Designing a minibinder against the UPF0235 protein C3F15_03840

The target is the Acidobacteriota UPF0235 protein C3F15_03840, or possibly one domain of it: MAVADGVQLQLRVKPGGRADRLVGPHDGALKLEVRAAPERGRANEAVIRLLAGVLGVGRSQVAVIAGTTGRDKVVSVSGLSAVDVARRLEAEGIPAAARG

The starting binder has 94 residues: SRRLRRLVERAFEKAERGPDNSLNFFQLRDGSVFLFIFERVGDTVIIRAFEQTPEGFREIIRFTLDNPTPEEFREAERRFLEALRELIRRKRRR

Structure prediction before any mutation:
């Protein structure tokens, strides 16, 4: 994928959940839960909104670049280094829920 | 260890043919969490592993490859896996 400048993050998304939140690591991906219904578009919008908020970036800096219709998605985050992304996710408790 | 091998293989495939920057979270059966970061700067590929500690993510492995051939990349993958296995063994001594 030639999404230049963006840090790519593999996601596993659970739609129709009780909250919009980061869940934790899932087999190389980051698992998210969103309240939005499983319909296409709604879940993606919720993912973008959740990640932009967590990472402190604008929504235009977060794009779903693969898996737009499935639970396994790839997002691109522009404007941050990979280490910055990791640190900001950690500050939100990822992966504090994973005992270990 | 087959799960770990597969995780490393997948991460190196992304580093070889993927974006200039990628981040992958991995959790082992014992709950341990690792972060693999791949960064491409020009012809240089930097491959880093971090382990989760109470103080945050700590870098435990760093490989720097200058314009690697496919064979050099596979060799780096093997070395990375072995280094990670050794660190996991030491951590399990607790």
């Amino acid at each position: 994928m030639a999404v230049a400048d963006g840090v790519q993050l593999q996601l596993r998304v659970k739609p129709g959940g009780r909250a919009d939140r980061l869940v934790g690591p899932h087999d190389g991906a980051l698992k998210l839960e969103v309240r939005a219904a499983p319909e296409r578009g709604r879940a993606n919008e919720a993912v973008i909104r959740l990640l932009a908020g967590v990472l402190g970036v604008g929504r235009s800096q977060v794009a779903v670049i693969a898996g737009t219709t499935g639970r396994d998605k790839v997002v691109s985050v522009s404007g941050l280094s990979a280490v910055d992304v990791a640190r900001r996710l950690e500050a939100e408790g990822i992966p504090a829920a994973a005992r270990g | 260890s087959r799960r770990l091998r597969r995780l490393v293989e997948r991460a190196f495939e992304k580093a070889e043919r993927g974006p200039d920057n990628s981040l992958n979270f991995f959790q082992l059966r014992d709950g341990s969490v690792f972060l693999f970061i791949f960064e491409r700067v020009g012809d240089t590929v930097i491959i880093r592993a971090f382990e989760q500690t109470p103080e945050g993510f700590r870098e435990i492995i760093r490989f720097t490859l200058d314009n690697p051939t496919p064979e050099e990349f596979r060799e780096a993958e093997r070395r990375f896996l072995e280094a990670l296995r050794e660190l996991i063994r030491r951590k399990r001594r607790r």

The target site includes a strand from Val7 to Gln10, a stretch from Pro25 to Leu30, a helix from Ala82 to Glu90, and nearby loops. At the start, the binder's first strand makes backbone hydrogen bonds from Asn21 and Leu23 to target Gln8, and from Phe25 to target Gly28. Binder Leu23, Phe25, Ile37 and Phe57 lie against the target helix, and binder Arg3 forms a salt bridge with target Asp27.

All structures and binding changes here come from computer prediction, with nothing measured at the bench. Each variant is made from, and compared with, the best design so far, called the parent.

1. With S22T, R29P, F50L and Q52K, computed binding stays about level. On the binder's third strand, Gln52 only brushes target Pro95 and Ala96, whereas the positively charged Lys52 forms a salt bridge with target Glu90 and rests against Ala96. Binder position 22 still grazes target Gln8, and positions 29 and 50 make no lasting contact. The new charge pair brings no net gain in this combination, and the starting design remains the parent.

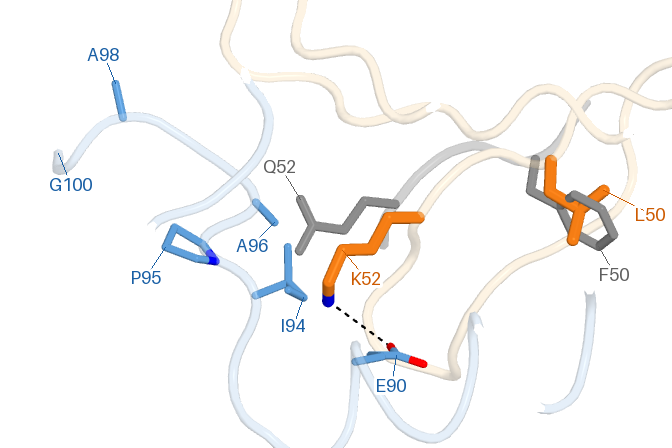
Q52K and F50L near target Glu90, Pro95 and Ala96, with old side chains in gray, new ones in orange and target residues in blue. Each close-up shows one of several predicted models, with close polar atoms joined by dashes; only those that persist from model to model count as bonds in the text.

2. N21S and Q27D, both on the binder's first strand, are predicted to improve binding. The smaller Ser21 gives up asparagine's contact with target Val7 but keeps the backbone bond to Gln8. Binder Asp27 settles against target Pro25, which glutamine only skimmed, and hydrogen-bonds to the backbone of the target's own Asp27. Shorter side chains may let the strand sit more snugly, though either replacement could be responsible. Both are carried forward.

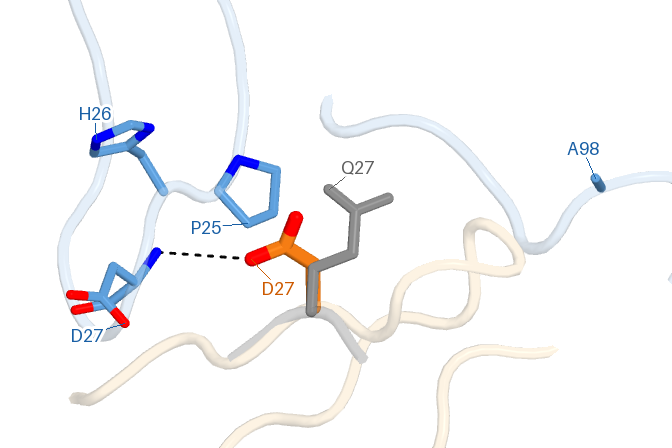
Q27D on the binder, beside target Pro25, His26 and Asp27.

3. G18S and D20E leave computed binding essentially unchanged. In the loop before the binder's first strand, Asp20 sits near the like charge of target Asp5. The longer Glu20 instead reaches target Ala4, Gly6 and Gln8, hydrogen-bonding to the last, and Ser18 lightly touches Gln8 too. Binder Pro19 loses its contact with that glutamine, which may offset the gains. The parent stays.

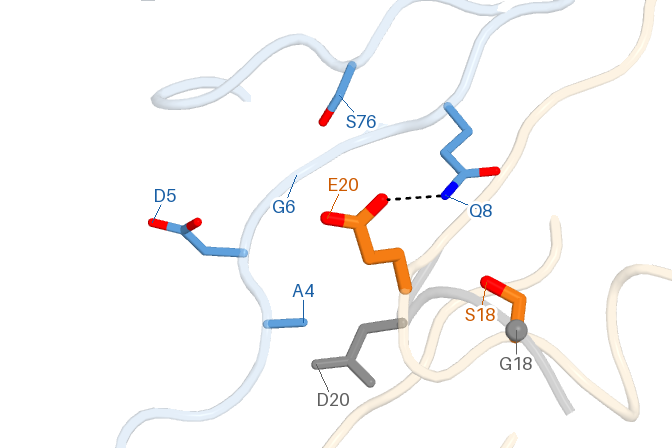
D20E and G18S near target Ala4, Asp5, Gly6 and Gln8.

4. L7M and P54E are expected neither to help nor to hurt. Leu7, on the binder's first helix, leans on target Asp27, and methionine makes a fainter version of that contact. Binder loop position 54 stays clear of the target either way. Neither replacement is kept.

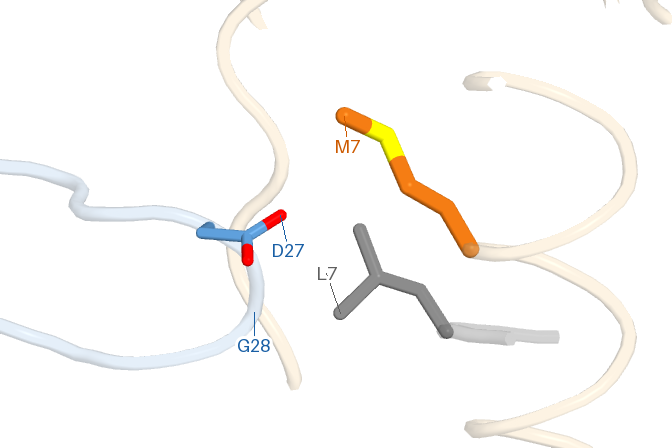
L7M beside target Asp27 and Gly28.

5. S21L and F57Y send computed binding sharply down. The variant cannot be placed on the target with confidence, so its contacts are unknown. In the parent, Ser21 pairs with the backbone of target Gln8, and Phe57, on the fourth strand, lies against target Glu90. Leucine may crowd the strand pairing, or tyrosine's hydroxyl may fit poorly by the helix. The pair is dropped.

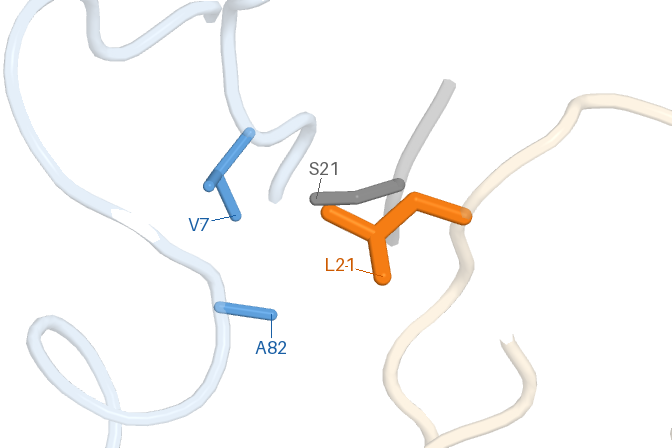
S21L near target Val7 and Ala82.

6. Together, S22E, L23F, G31P and G56F are predicted to impair binding severely, and no reliable bound arrangement emerges. The parent's Leu23 nestles among target Leu9, Val85 and Ala86, where a rigid aromatic ring might not fit. The other three binder positions touch the target only lightly, but replacing glycines, especially with a proline in a strand, could disturb the binder's fold. The cause is unresolved, and the parent stands.

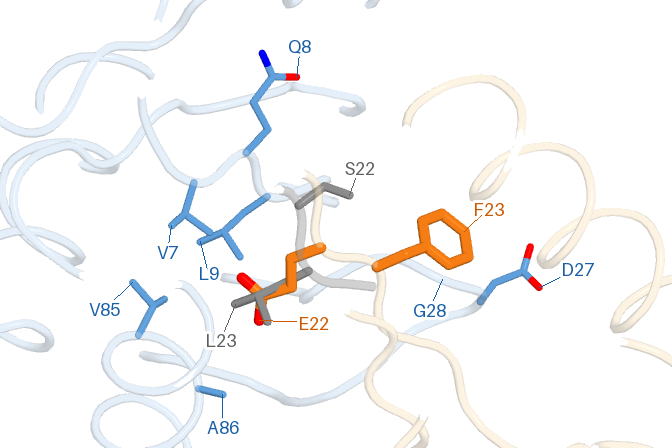
L23F and S22E, overlaid on the parent's pose, near target Gln8, Leu9, Val85 and Ala86.

7. R3H and L23Q lower computed binding steeply, again without a trustworthy placement. Histidine is shorter than arginine and mostly uncharged, so it is unlikely to keep the salt bridge to target Asp27. Glutamine would put a polar amide among the hydrocarbon side chains of target Leu9, Val85 and Ala86, with few hydrogen-bond partners. Either could be costly, and both are discarded.

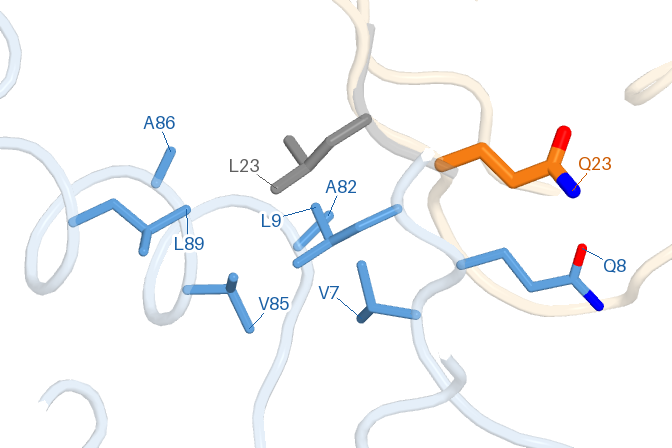
L23Q, overlaid on the parent's pose, among target Leu9, Val85 and Ala86.

8. For Q52I and G56R, the prediction is little change in binding. Isoleucine cannot make the hydrogen bond from binder Gln52 to the backbone of target Ile94, and it only grazes Glu90. Arg56 finds no stable partner. Binder Phe57 gains contact with target Ala86 and Arg87, while binder Asp27 loses its hold around target Pro25. These shifts may cancel, and the parent is retained.

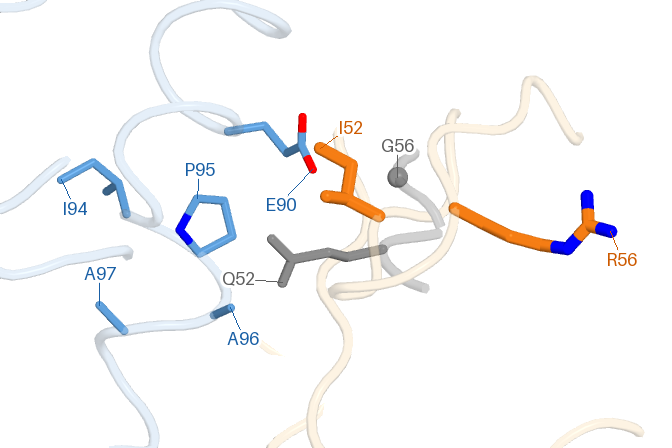
Q52I and G56R near target Glu90, Ile94 and Ala96.

9. L7Q and Q52K hold computed binding about where it is. Binder Gln7 skims target Asp27 and Gly28, a looser contact than leucine's. Lys52 trades the hydrogen bond to target Ile94 for a salt bridge with Glu90 and contact with Ala96. As in variant 1, the bridge brings no overall benefit, perhaps because water competes well for exposed charges. The parent is unchanged.

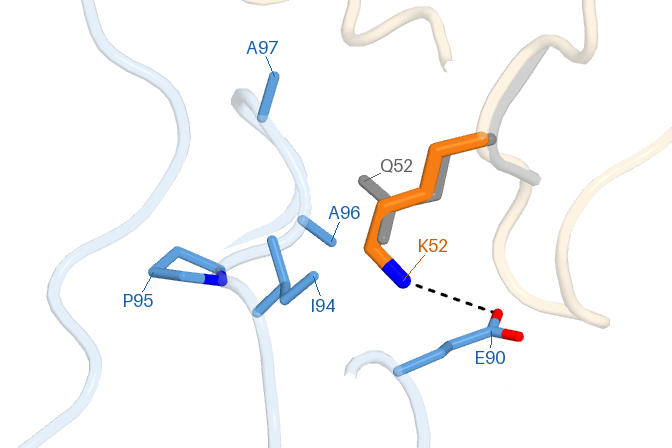
Q52K beside target Glu90, Ile94 and Ala96.

10. With K14F and D20E, computed binding goes up. Lys14, on the binder's first helix, hardly reaches target Gln10, but phenylalanine lies across Gln8, Gln10 and Val74. A flat ring suits the valine and the hydrocarbon portions of the glutamines. Glu20 sheds the close like-charge pairing with target Asp5, and binder Asn24 gains a hydrogen bond to target Gln10. Since D20E also appears in the neutral variant 3, Phe14 is the likelier contributor, although it is not tested alone. This variant becomes the parent.

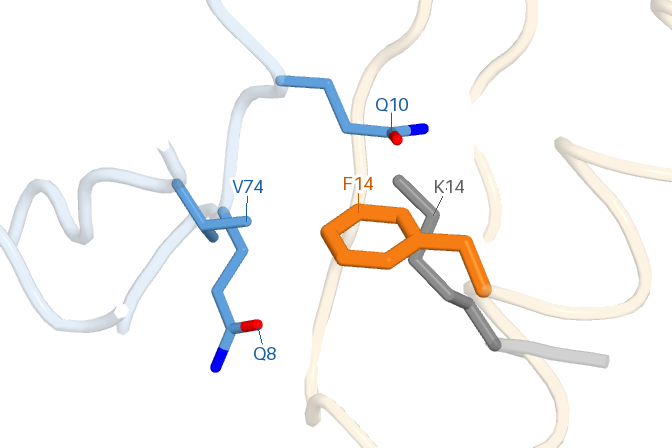
K14F against target Gln8, Gln10 and Val74.

11. F14Y, E20V, S21L and N24T are expected to hurt binding badly. No dependable complex is predicted, so only the parent offers clues. The replacements alter the ring over target Val74, the loop near Gly6, the strand residue beside Val7 and the hydrogen-bond partner of Gln10. S21L also occurs in variant 5, which casts suspicion on it without proving the case. None is kept.

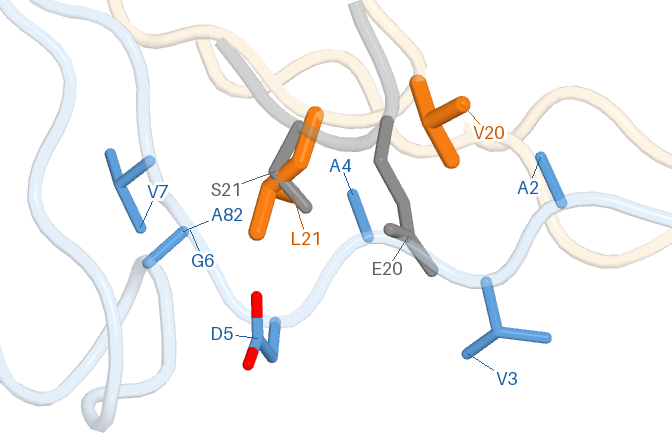
S21L and E20V near target Ala4, Gly6, Val7 and Ala82.

12. G18S and R90E are predicted to strengthen binding. Ser18 offers a hydroxyl that glycine lacks and hydrogen-bonds to target Gln8, while binder Phe25 gains contact with target Ala86. Position 90, on the binder's second helix, stays out of contact, although its charge reversal could act indirectly. In variant 3, Ser18 only brushes Gln8, so its bond may depend on the surroundings, which now include Phe14. Both replacements enter the parent.

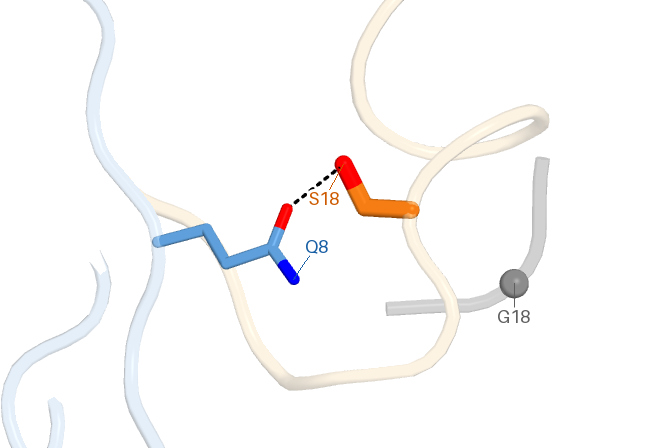
G18S beside target Gln8.

13. S21W and G42R cause a large fall in computed binding. Trp21 touches target Gly6, Val7 and Ala82 and keeps the backbone bond to Gln8, but loses serine's backbone bond to Gly6. Neighboring binder Glu20 comes away from target Gly6 and Gln8 and ends up near the like charge of Asp5. Binder Arg42, in a loop, contacts nothing on the target. The bulky ring seems to pry the adjacent loop away, consistent with both Leu21 variants faring poorly. The parent stays.

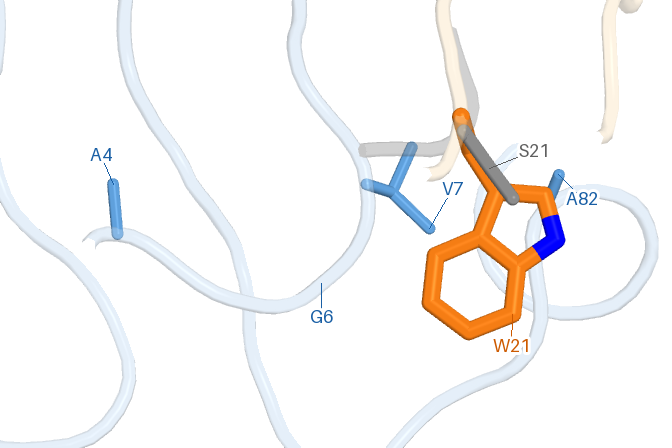
S21W near target Gly6, Val7 and Ala82.

14. Computed binding goes down with F14R and R48H. Where Phe14 covers target Gln8, Leu9, Gln10 and Val74, arginine retains only Gln10. His48, on the binder's third strand, loses a faint contact with target Val83. Binder Phe25 shifts toward target Ala29 and Leu30, and both it and Leu35 leave target Ala86. Losing the ring's broad nonpolar cover is a plausible cause, in line with variant 10. The variant is set aside.

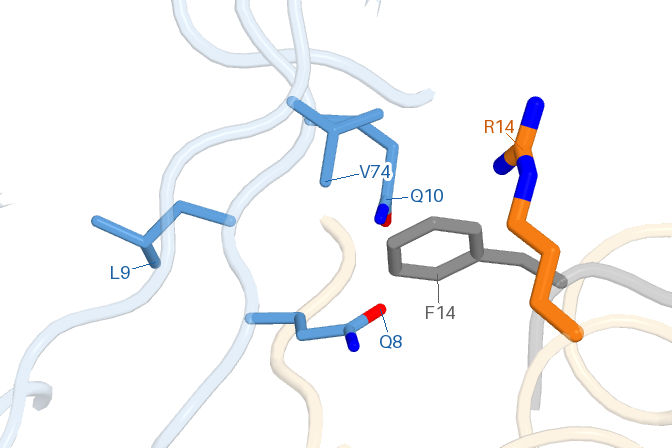
F14R near target Gln8, Leu9, Gln10 and Val74.

15. F26Y and I37F are predicted to weaken binding greatly, leaving the binder's position uncertain. In the parent, Phe26 only skims target Pro25 and Gly28, while Ile37, on the second strand, sits against target Ala82 and Val83. A ring at 37 may be too large for that fit against the helix, though the added hydroxyl at 26 cannot be excluded. Neither goes forward.

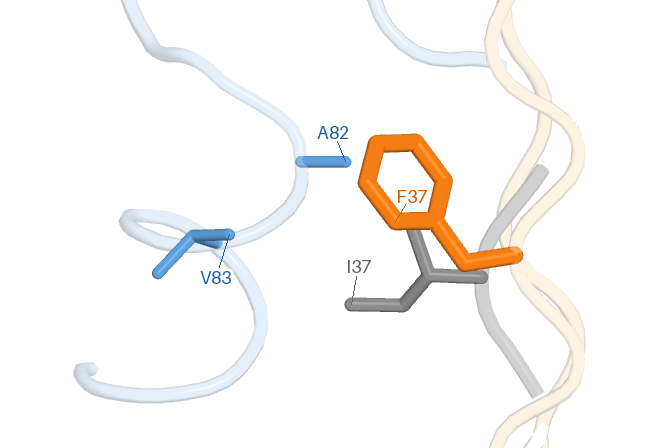
I37F beside target Ala82 and Val83.

16. R6K and F25A make no appreciable difference to computed binding. Binder position 6 has no lasting target contact. Ala25 gives up the ring's contacts with target Ala86 and Leu89, yet touches Pro25 and Leu30 and keeps the backbone bond to Gly28. The backbone may matter more here than the large side chain. The parent keeps Arg6 and Phe25.

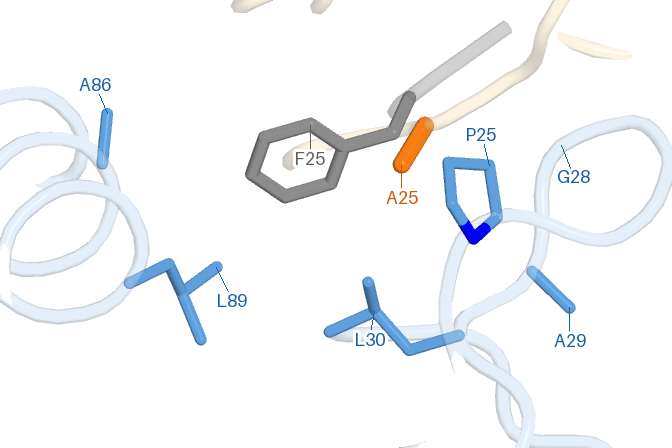
F25A among target Pro25, Gly28, Leu30, Ala86 and Leu89.

17. R6K and I37A are expected to hurt binding. Alanine is too short to reach target Ala82 and Val83 as isoleucine does, and new hydrogen bonds from binder Arg10 and Phe57 apparently fail to compensate. Because R6K is shared with the neutral variant 16, I37A is the more probable cause. Taken with variant 15, this suggests that position 37 needs a medium-sized side chain. The parent stands.

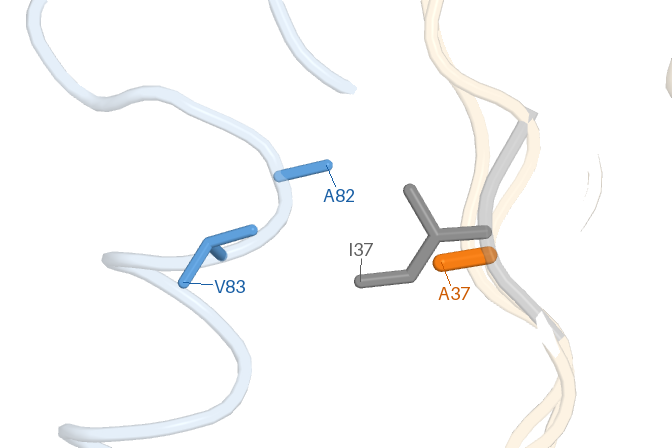
I37A beside target Ala82 and Val83.

18. L23I, N24S, R48I and Q52R send computed binding sharply up. Binder Ile23 keeps leucine's contacts with target Val7, Leu9, Ala82 and Val85 and adds Ala86. Isoleucine branches close to the backbone, which favors strands and may suit this hollow. Ser24 fits against target Gly28, which asparagine only grazes. Ile48, like arginine, just skims target Val83, and Arg52 hydrogen-bonds to the backbone of target Pro95 where glutamine bonds to Ala97. Binder Ser21 and Phe25 also gain contact with target Val7 and Leu9, respectively. The credit cannot be divided, and all four are carried forward.

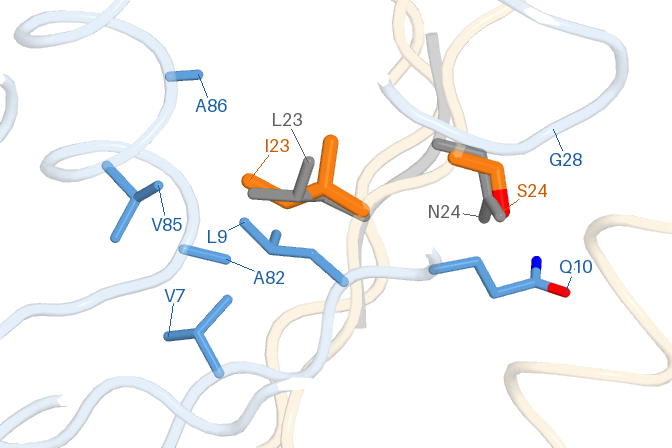
L23I and N24S near target Val7, Leu9, Gly28, Val85 and Ala86.

19. I23L and R93A are predicted to impair binding. Leu23 keeps the backbone bond to target Gln8 but loses Ala82, and binder Phe25 slips away from target Leu9 and Ala29. Position 93, near the binder's end, makes no lasting contact in either form. This points to a preference for isoleucine at 23, though R93A could have an indirect effect. The parent is retained.

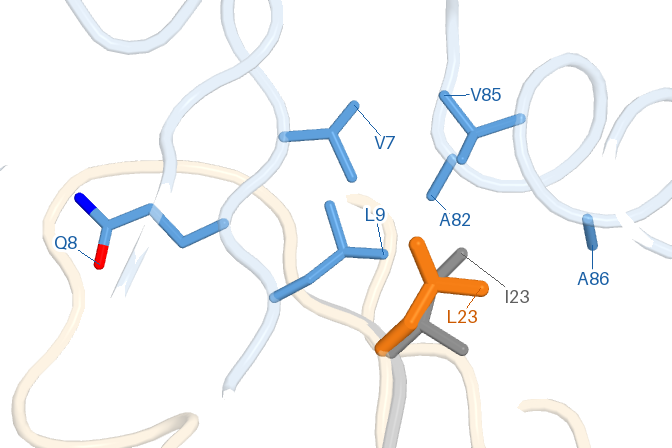
I23L among target Val7, Leu9, Ala82, Val85 and Ala86.

Variant 18 is the best design overall, with a confidently modelled interface and far better predicted binding than the start. It carries K14F, G18S, D20E, N21S, L23I, N24S, Q27D, R48I, Q52R and R90E: SRRLRRLVERAFEFAERSPESSISFFDLRDGSVFLFIFERVGDTVIIIAFERTPEGFREIIRFTLDNPTPEEFREAERRFLEALRELIREKRRR

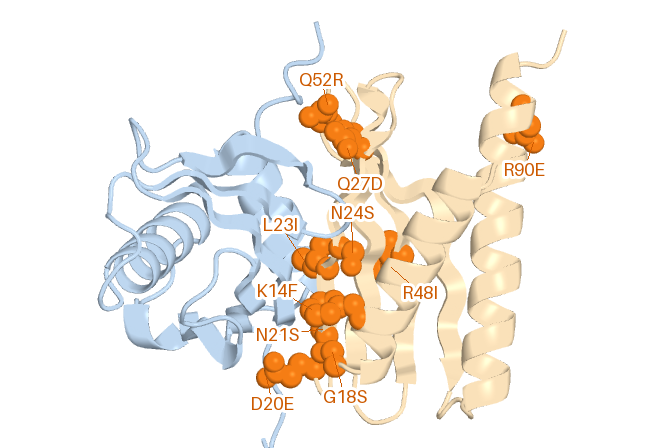
The final complex, with the target in pale blue, the binder in pale orange and side chains that differ from the start as orange spheres.

The predictions favor a binder whose first strand pairs with the backbone of target Gly6, Gln8 and Gly28, through binder positions 21, 23 and 25. They favor a small residue such as serine at 21, and an aliphatic one, preferably isoleucine, at 23 between the target's strand and helix. Phenylalanine suits binder position 14 over target Gln8, Gln10 and Val74, and isoleucine suits 37 beside target Ala82. Binder Ser18 and Glu20 supply hydrogen bonds to target Gln8, and short side chains at binder 24 and 27 fit near target Gly28 and Pro25. Position 25 tolerates alanine, and a salt bridge to target Glu90 shows no net benefit.

Since the replacements come in groups, the cautions are inferences. The predictions argue against bulk at binder position 21, an aromatic or polar residue at 23, a long positively charged side chain at 14, and anything much larger or smaller than isoleucine at 37.